User: What surface of the PhiH1 repressor from Halobacteriales does this nanobody cover?

Target: MRHSASWQNLWDDRILEIASLDDDGVVSVGDLSNHDLIRTSRSTVSRRCKKLAEHGLFRRVAEGVYVITDEGRGYLEGEYDVDQGIWLDQNQAEDGPTGPDAGTEEANGA

Starting nanobody, numbered sequentially: QVKLQESGGGLVQPGGSLRLSCASSVPVFSILLIGWYRQAPGKQRELVAGIFSSGKVYYADSVKGRFTISRDDAKNTVFLQMNSLTTEDTAVYYCNADLRLRRGFYEYWGQGTQVTVSS

This is the structural model for those sequences.
């Protein structure tokens, strides 16, 4: 179950879900504003994306362009408590979501 | 450690073209977002064009229709074709790679290459 924080609003989950389904994990404010599941203004979408980035669920890579983080995906799966900023100790205790680029990390893992 | 080597900058007349290259020490298809920022004197550095791992591209509004980014995975190189250049395109162009690794996101920068558009 997702552990929502008091600062979130109803559009935040839809925005994160759309991003999580993208091959790169990326969304733009423009594309979100035209999305069938996003029924609010462009300015509201922009503010929510900025808020999600402030709380570590998105990373801003350009004006109006955001990428979902591991924390953002963890929130959607009920594995990350965004209000407390902690990973929850459940079935995901190991690596969490490791992608195809896990093997490209420098030898400073640990 | 990712290393990025830019080339192709120089002096060109308005309306001219240049092609920038950025060679990467790691496979470019494994980089979340690789592309170019530019910084003109007295201005902040801005993302001009980028290509995502999936092949999706980003362009700043100021360069749409004039600049084309492309990727050669076999050569680990990203190219920026810059056409219809104006004096407003004069800047240092930096290659940038944003990698998603196991411990988060990491950014790497090239040394920059000067592009000067002057008659």
């Amino acid at each position: 179950m997702r552990h929502s924080a008091s600062w979130q609003n109803l559009w935040d989950d839809r925005i994160l879900e759309i991003a999580s389904l993208d091959d790169d994990g990326v969304v733009s404010v423009g594309d979100l504003s035209n999305h069938d599941l996003i029924r609010t203004s462009r300015s509201t979408v922009s503010r929510r994306c900025k808020k999600l980035a402030e709380h570590g669920l998105f990373r801003r890579v350009a004006e109006g362009v955001y990428v979902i983080t591991d924390e953002g995906r963890g929130y959607l799966e009920g594995e990350y408590d965004v209000d407390q900023g902690i990973w929850l100790d459940q079935n995901q205790a190991e690596d969490g979501p490791t992608g195809p680029d896990a093997g490209t990390e420098e030898a400073n893992g640990a | 450690q990712v290393k990025l080597q830019e080339s192709g900058g120089g002096l060109v007349q308005p309306g001219g073209s240049l092609r920038l290259s950025c060679a990467s020490s790691v496979p470019v298809f494994s980089i979340l977002l690789i592309g170019w920022y530019r910084q003109a004197p007295g201005k902040q550095r801005e993302l001009v064009a980028g290509i995502f791992s999936s092949g999706k591209v980003y362009y700043a509004d100021s360069v749409k229709g004039r600049f084309t980014i492309s990727r050669d995975d076999a050569k680990n190189t990203v190219f920026l074709q810059m056409n219809s250049l104006t004096t407003e395109d004069t800047a240092v162009y930096y290659c940038n790679a944003d990698l998603r690794l196991r411990r988060g996101f990491y950014e790497y920068w090239g040394q920059g290459t000067q592009v000067t558009v002057s008659s």

Advisor: It covers strands bearing the target's V26, R59, V61, A62, V65 and V67, flanked by an acidic loop at D22 to D24 and a helix carrying D70 and E71. All structures and binding outcomes here come from computation, not experiment.

User: Can the variant with L32A, L33F, S53V and L101G out-bind the parent, the best design so far?

Advisor: No, it is predicted to fall far short, with no reliable pose. In the parent, CDR1's L32 and L33 rest on target V67 and V61, while S53 in CDR2 and L101 in CDR3 make little or no contact. Resizing the CDR1 leucines may spoil their hydrophobic fit.

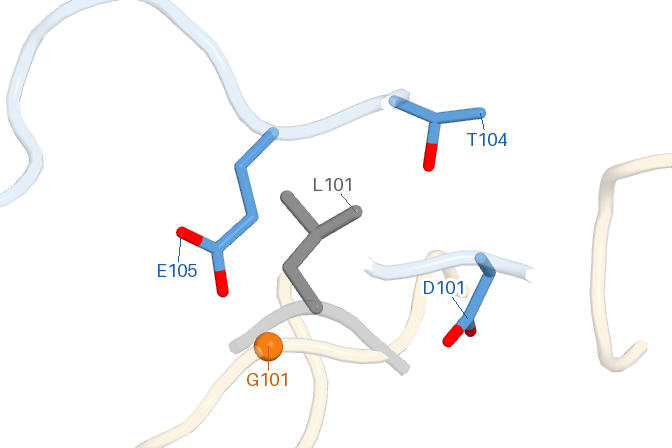
L101G on the parent's pose near target D101, T104 and E105, with the old side chain gray, the new one orange and target residues blue. Here and below, any dashes link polar atoms that lie close in one sampled model; a bond that most other predictions lack is treated as absent in the text.

User: Verdict on S54G with L101F?

Advisor: Detrimental, by prediction. In CDR2, glycine keeps the backbone hydrogen bond to target D24 but lacks the serine's side-chain bond. The pose shifts, the binder's K56 loses its salt bridge to D24, and F101 only grazes target D70. Looser anchoring on the acidic loop may outweigh new packing on target V67 and R59.

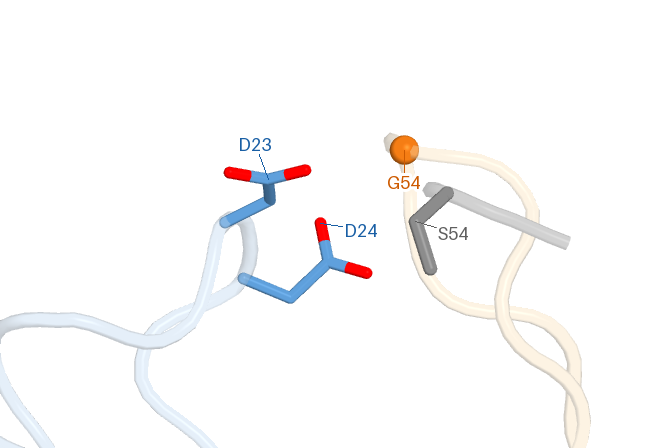
S54G beside target D23 and D24.

User: Does binding get worse or better with K56N and R100Y?

Advisor: Much worse, the prediction says. K56 in CDR2 pairs with target D22 and D24, and R100 in CDR3 with target D70. Neutral replacements cannot form those salt bridges, which may explain why no dependable pose emerges.

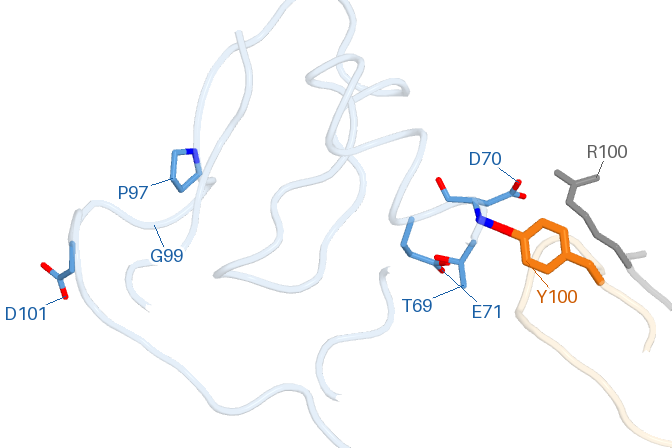
R100Y near target T69, D70 and E71.

User: So if I introduce S53D, S54I, K56H and D98R, does binding go down?

Advisor: Yes, it is expected to drop sharply, and placement becomes uncertain. CDR2 gives up its hydroxyl and lysine while gaining an acid near target D24. In CDR3, arginine replaces the aspartate paired with target R59. Like charges could repel at either site.

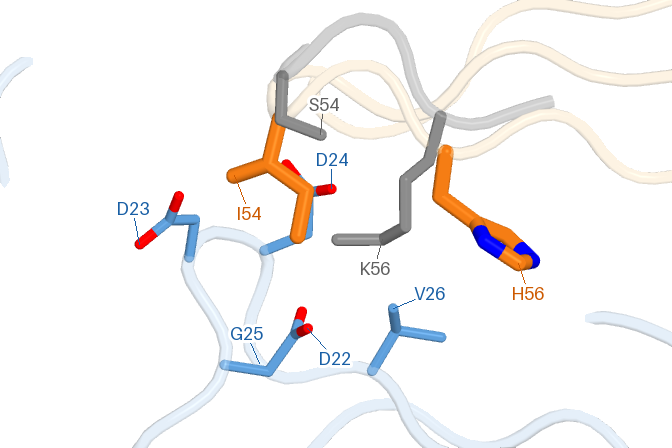
K56H and S54I on the parent's pose, beside target D22 to V26.

User: How would you describe the impact of D98Y, R100K, F105T and E107R?

Advisor: Strongly negative in the model, which cannot place this CDR3 variant confidently. The parent's F105 lies across target R59, V67 and T69, more than threonine can probably cover. D98Y removes a salt bridge to R59, and E107R puts positive charge nearby, while R100K conserves charge. No single mutation can be blamed.

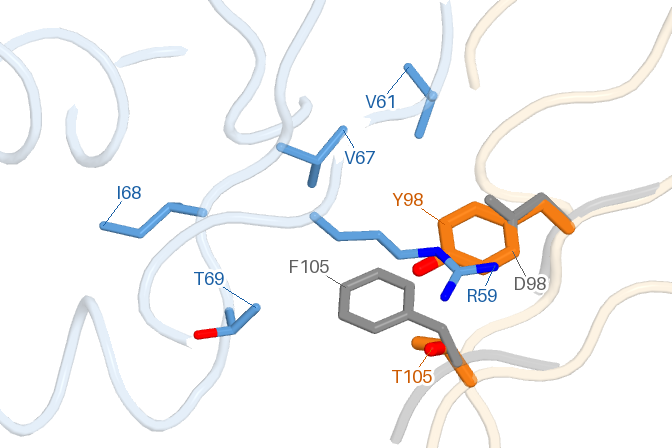
F105T and D98Y on the parent's pose, near target R59, V67 and T69.

User: Do F52K and R103T improve or worsen binding?

Advisor: They are predicted to worsen it greatly, leaving no trustworthy pose. CDR2's F52 sits against target D24 and V26, whereas CDR3's R103 only brushes target E105. Losing the ring is the likelier cause, since lysine covers a valine poorly.

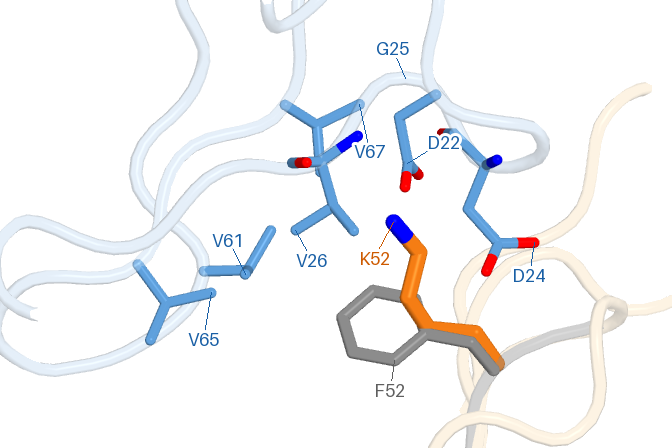
F52K on the parent's pose, near target D24, V26 and V67.

User: Can the variant with D98L and R102P out-bind the parent?

Advisor: Yes, it is predicted to, and it becomes the new parent. L98 packs against target R59 in place of the salt bridge, while P102, like the arginine before it, just skims target D70. Leucine may suit R59's hydrocarbon stem, and proline may stiffen CDR3, but their contributions cannot be separated.

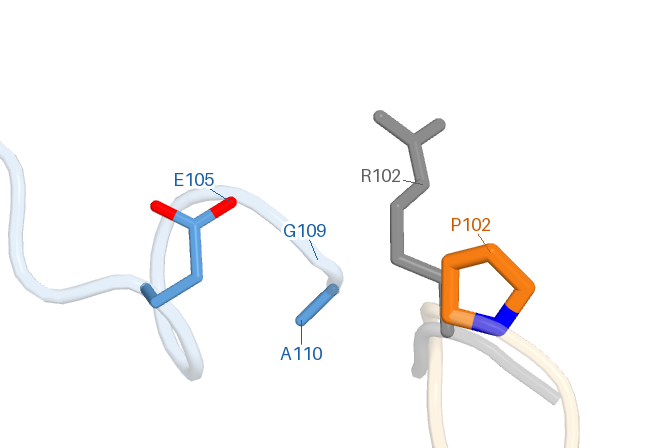
R102P near target E105, G109 and A110.

User: Verdict on Y58H with R100S?

Advisor: Neutral, as computed, so the parent stays. In CDR2, histidine covers target A62 and V65 as tyrosine does. The parent's R100 now hydrogen-bonds to the backbone of target I68 but lies near positively charged R73. Serine gives up both the bond and the repulsion, which may cancel.

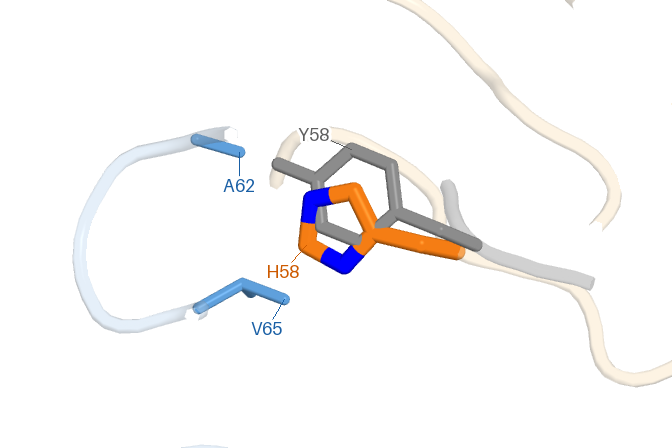
Y58H beside target A62 and V65.

User: Does binding get worse or better with Y58H, L98I, R100K and R103E?

Advisor: Worse, according to the prediction. H58 keeps target V65 but loses A62, and I98 packs on target V61 instead of R59. K100 trades the I68 bond for a salt bridge to target D70, and position 103 stays out of steady contact. The altered packing may cost more than the bridge returns.

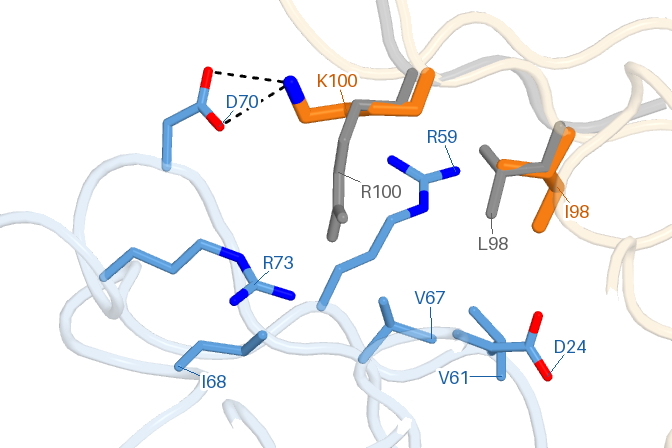
R100K and L98I among target R59, V61, I68 and D70.

User: So if I introduce F52L and S54M, does binding go down?

Advisor: Yes, predicted binding drops steeply. L52 retains target V26 but not D24. M54 leans on target D23 and D24 and keeps the backbone bond, but has no hydroxyl. The binder's K56 also loses its salt bridges, and Y58 leaves target A62. Nonpolar contact seems a poor substitute on this acidic loop.

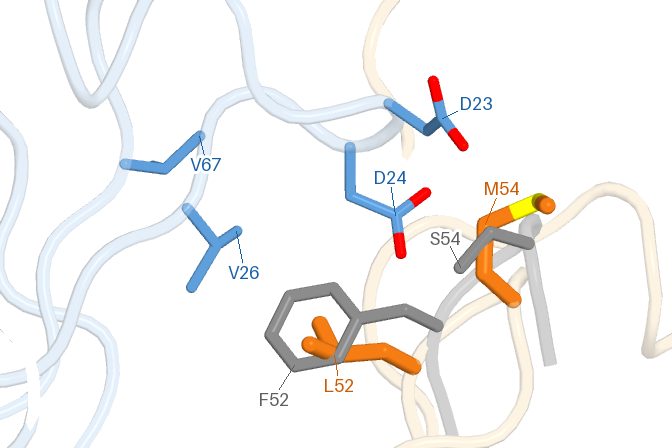
F52L and S54M near target D23, D24 and V26.

User: How would you describe the impact of L32H and R100V?

Advisor: Negative, in the prediction. The parent's L32 now rests on target D24; histidine adds a bond to that residue's backbone and reaches target V67. V100 loses the I68 bond and scarcely meets target D70. As the pose shifts, the binder's R103 engages target D70 and W87. These contacts do not readily explain the decline.

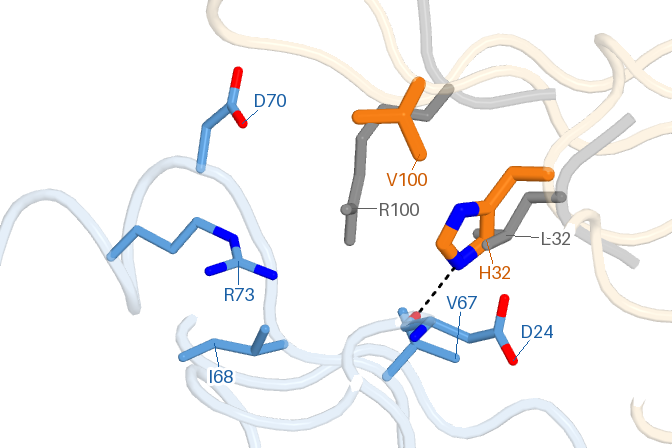
L32H and R100V near target D24, V67, I68 and D70.

User: Do S53G, K56Y, Y58T and R100T improve or worsen binding?

Advisor: They worsen modelled binding greatly. Y56 lies on target V26 without lysine's salt bridges, T58 hardly reaches target A62 and V65, and T100 loses the I68 bond. G53 remains marginal. The binder's F52 gains target V65 and V67, apparently too little to offset the lost charge and coverage.

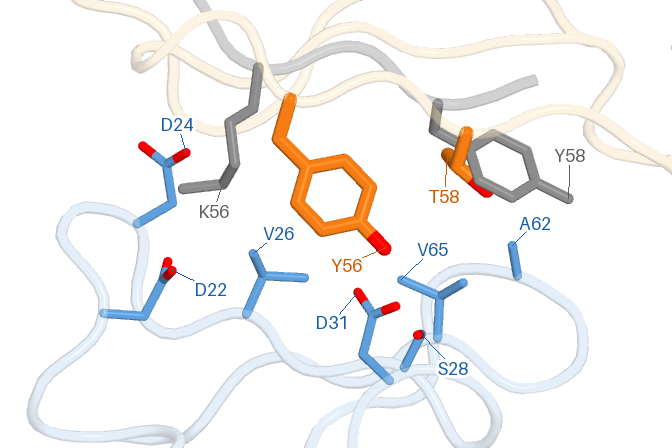
K56Y and Y58T near target D22, D24, V26, A62 and V65.

User: Can the variant with L33V and L98P out-bind the parent?

Advisor: No, it is expected to fall well short, and no convincing pose forms. The parent's leucines contact target V61 and R59, respectively. Shorter side chains may not reach, and proline could distort the base of CDR3.

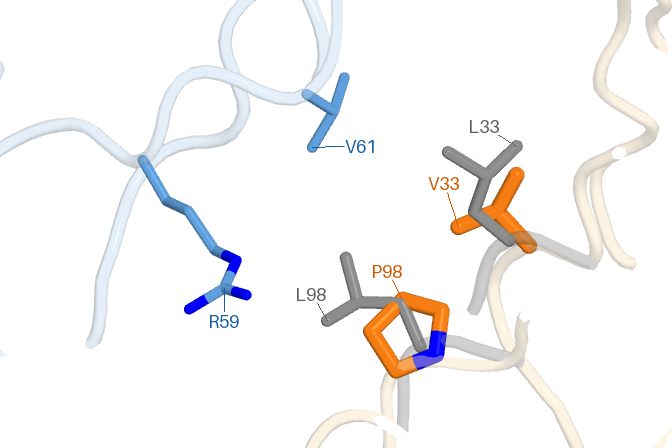
L98P and L33V on the parent's pose, beside target R59 and V61.

User: Verdict on S53A, Y58H, R100S and L101I?

Advisor: Beneficial, by prediction, and this becomes the parent. A53 still only grazes target D24, H58 keeps V65 but not A62, S100 leaves I68 and R73, and I101 now brushes D70. The pose shifts, and the binder's R103 gains a backbone hydrogen bond to target D70 and packing on W87. Since Y58H with R100S was neutral, S53A, L101I or both probably contribute.

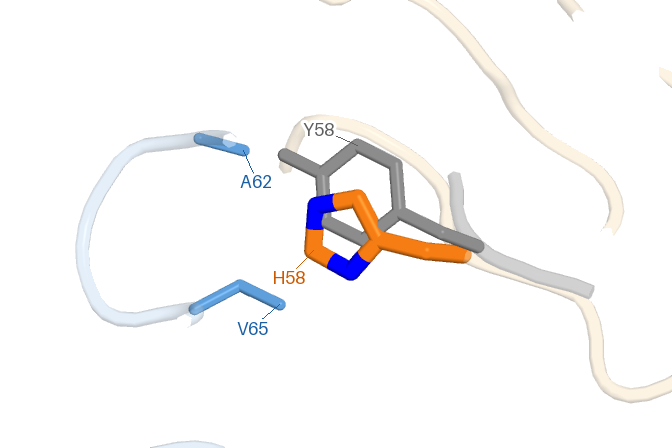
Y58H next to target A62 and V65.

User: Does binding get worse or better with S54N and L98D?

Advisor: Far worse, as modelled. N54 keeps the hydrogen bonds to target D24 and adds packing, and D98 restores the salt bridge to target R59. However, the binder's K56 loses D24, and F105 loses target V67 and T69. Plausible local bonds seem to come at the expense of neighboring contacts.

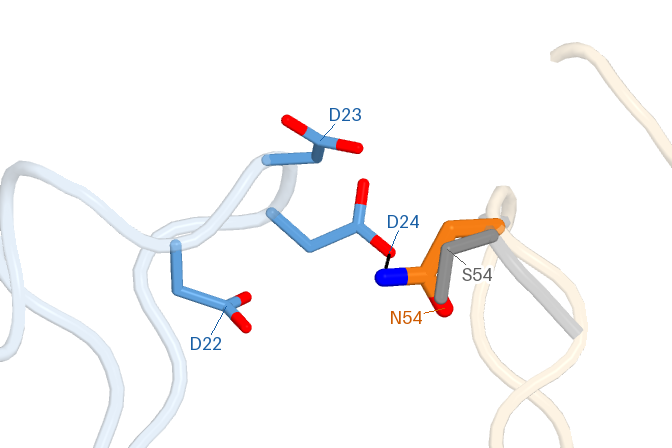
S54N beside target D22, D23 and D24.

User: So if I introduce H58Y and I101L, does binding go down?

Advisor: No, it is predicted to hold steady, and the parent stays. Y58 regains target A62, and L101 stays at the fringe of target D70. The pose shifts and the binder's R103 loses target D70 and W87, so those contacts appear dispensable here.

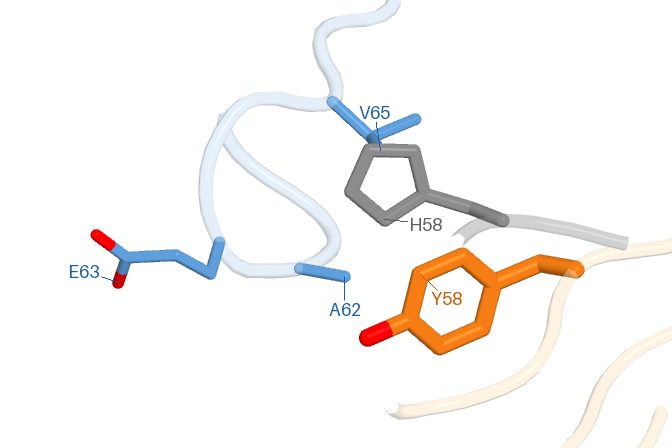
H58Y near target A62, E63 and V65.

User: How would you describe the impact of L32I, L98W, I101L and F105E?

Advisor: Strongly negative, the model indicates. I32 and L101 lose steady contact, though W98 spans target R59 and V67. E105 bonds to target D70's backbone but abandons R59 and V67, and its charge sits near acidic D70 and E71, which probably repel it. The pose shifts, costing the binder's H58 and R103 their contacts despite gains elsewhere.

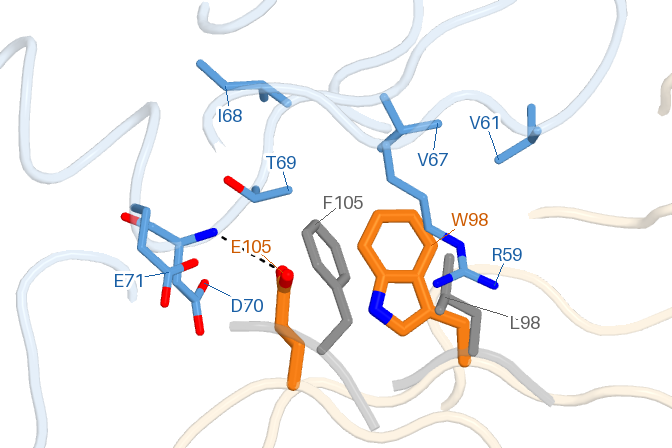
F105E and L98W near target R59, V67, D70 and E71, with the parent laid onto the new pose.

User: Do S54H, K56E, L98F and F105E improve or worsen binding?

Advisor: They worsen it severely in the prediction, with no credible pose. Glutamates replace the lysine facing target D22 and D24 and the ring covering target V67, probably inviting repulsion at both acidic flanks. H54 and F98 also add bulk where serine and leucine meet target D24 and R59.

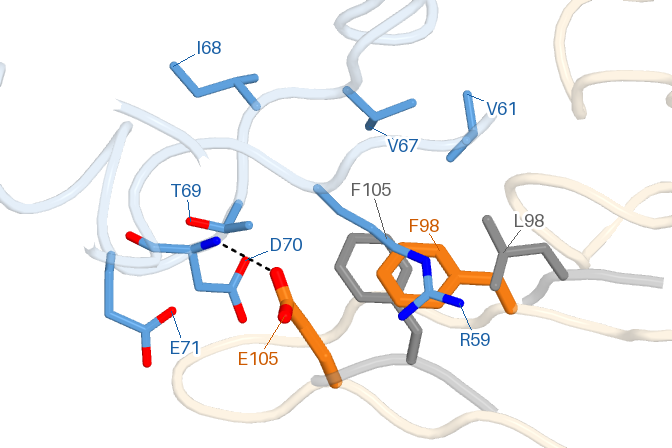
F105E and L98F near target R59, V67, T69 and D70.

User: Which design comes out best, and what does this target want?

Advisor: The best carries S53A, Y58H, D98L, R100S, L101I and R102P. It has a confidently modelled interface and is predicted to bind far better than the start.

Its sequence: QVKLQESGGGLVQPGGSLRLSCASSVPVFSILLIGWYRQAPGKQRELVAGIFASGKVHYADSVKGRFTISRDDAKNTVFLQMNSLTTEDTAVYYCNALLSIPRGFYEYWGQGTQVTVSS

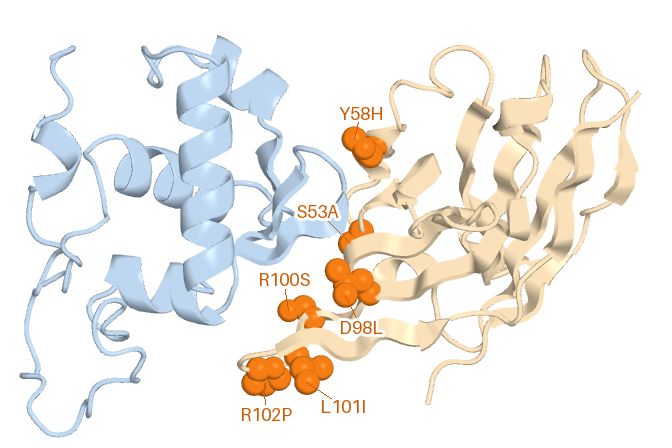
The whole final complex, with the target pale blue, the binder pale orange and side chains that differ from the start as orange spheres.

The predictions favor a small hydrogen-bonding serine at binder position 54 and a positive lysine at 56 against the target's acidic loop. Across the strands, they favor nonpolar cover: binder F52 on V26, L33 on V61, L98 on R59 and F105 over R59, V67 and T69, with histidine or tyrosine at 58 on V65. Binder L32 rests on target D24 and E107 pairs with R59, while the framework's Y37 bonds to V61's backbone and L47 meets A62. Position 100 needs no positive charge.

They disfavor acids facing the target's acidic flanks, loss of the rings at binder positions 52 and 105, and changes that pull K56 from target D24. Because the mutations always come in groups, these preferences remain inferences.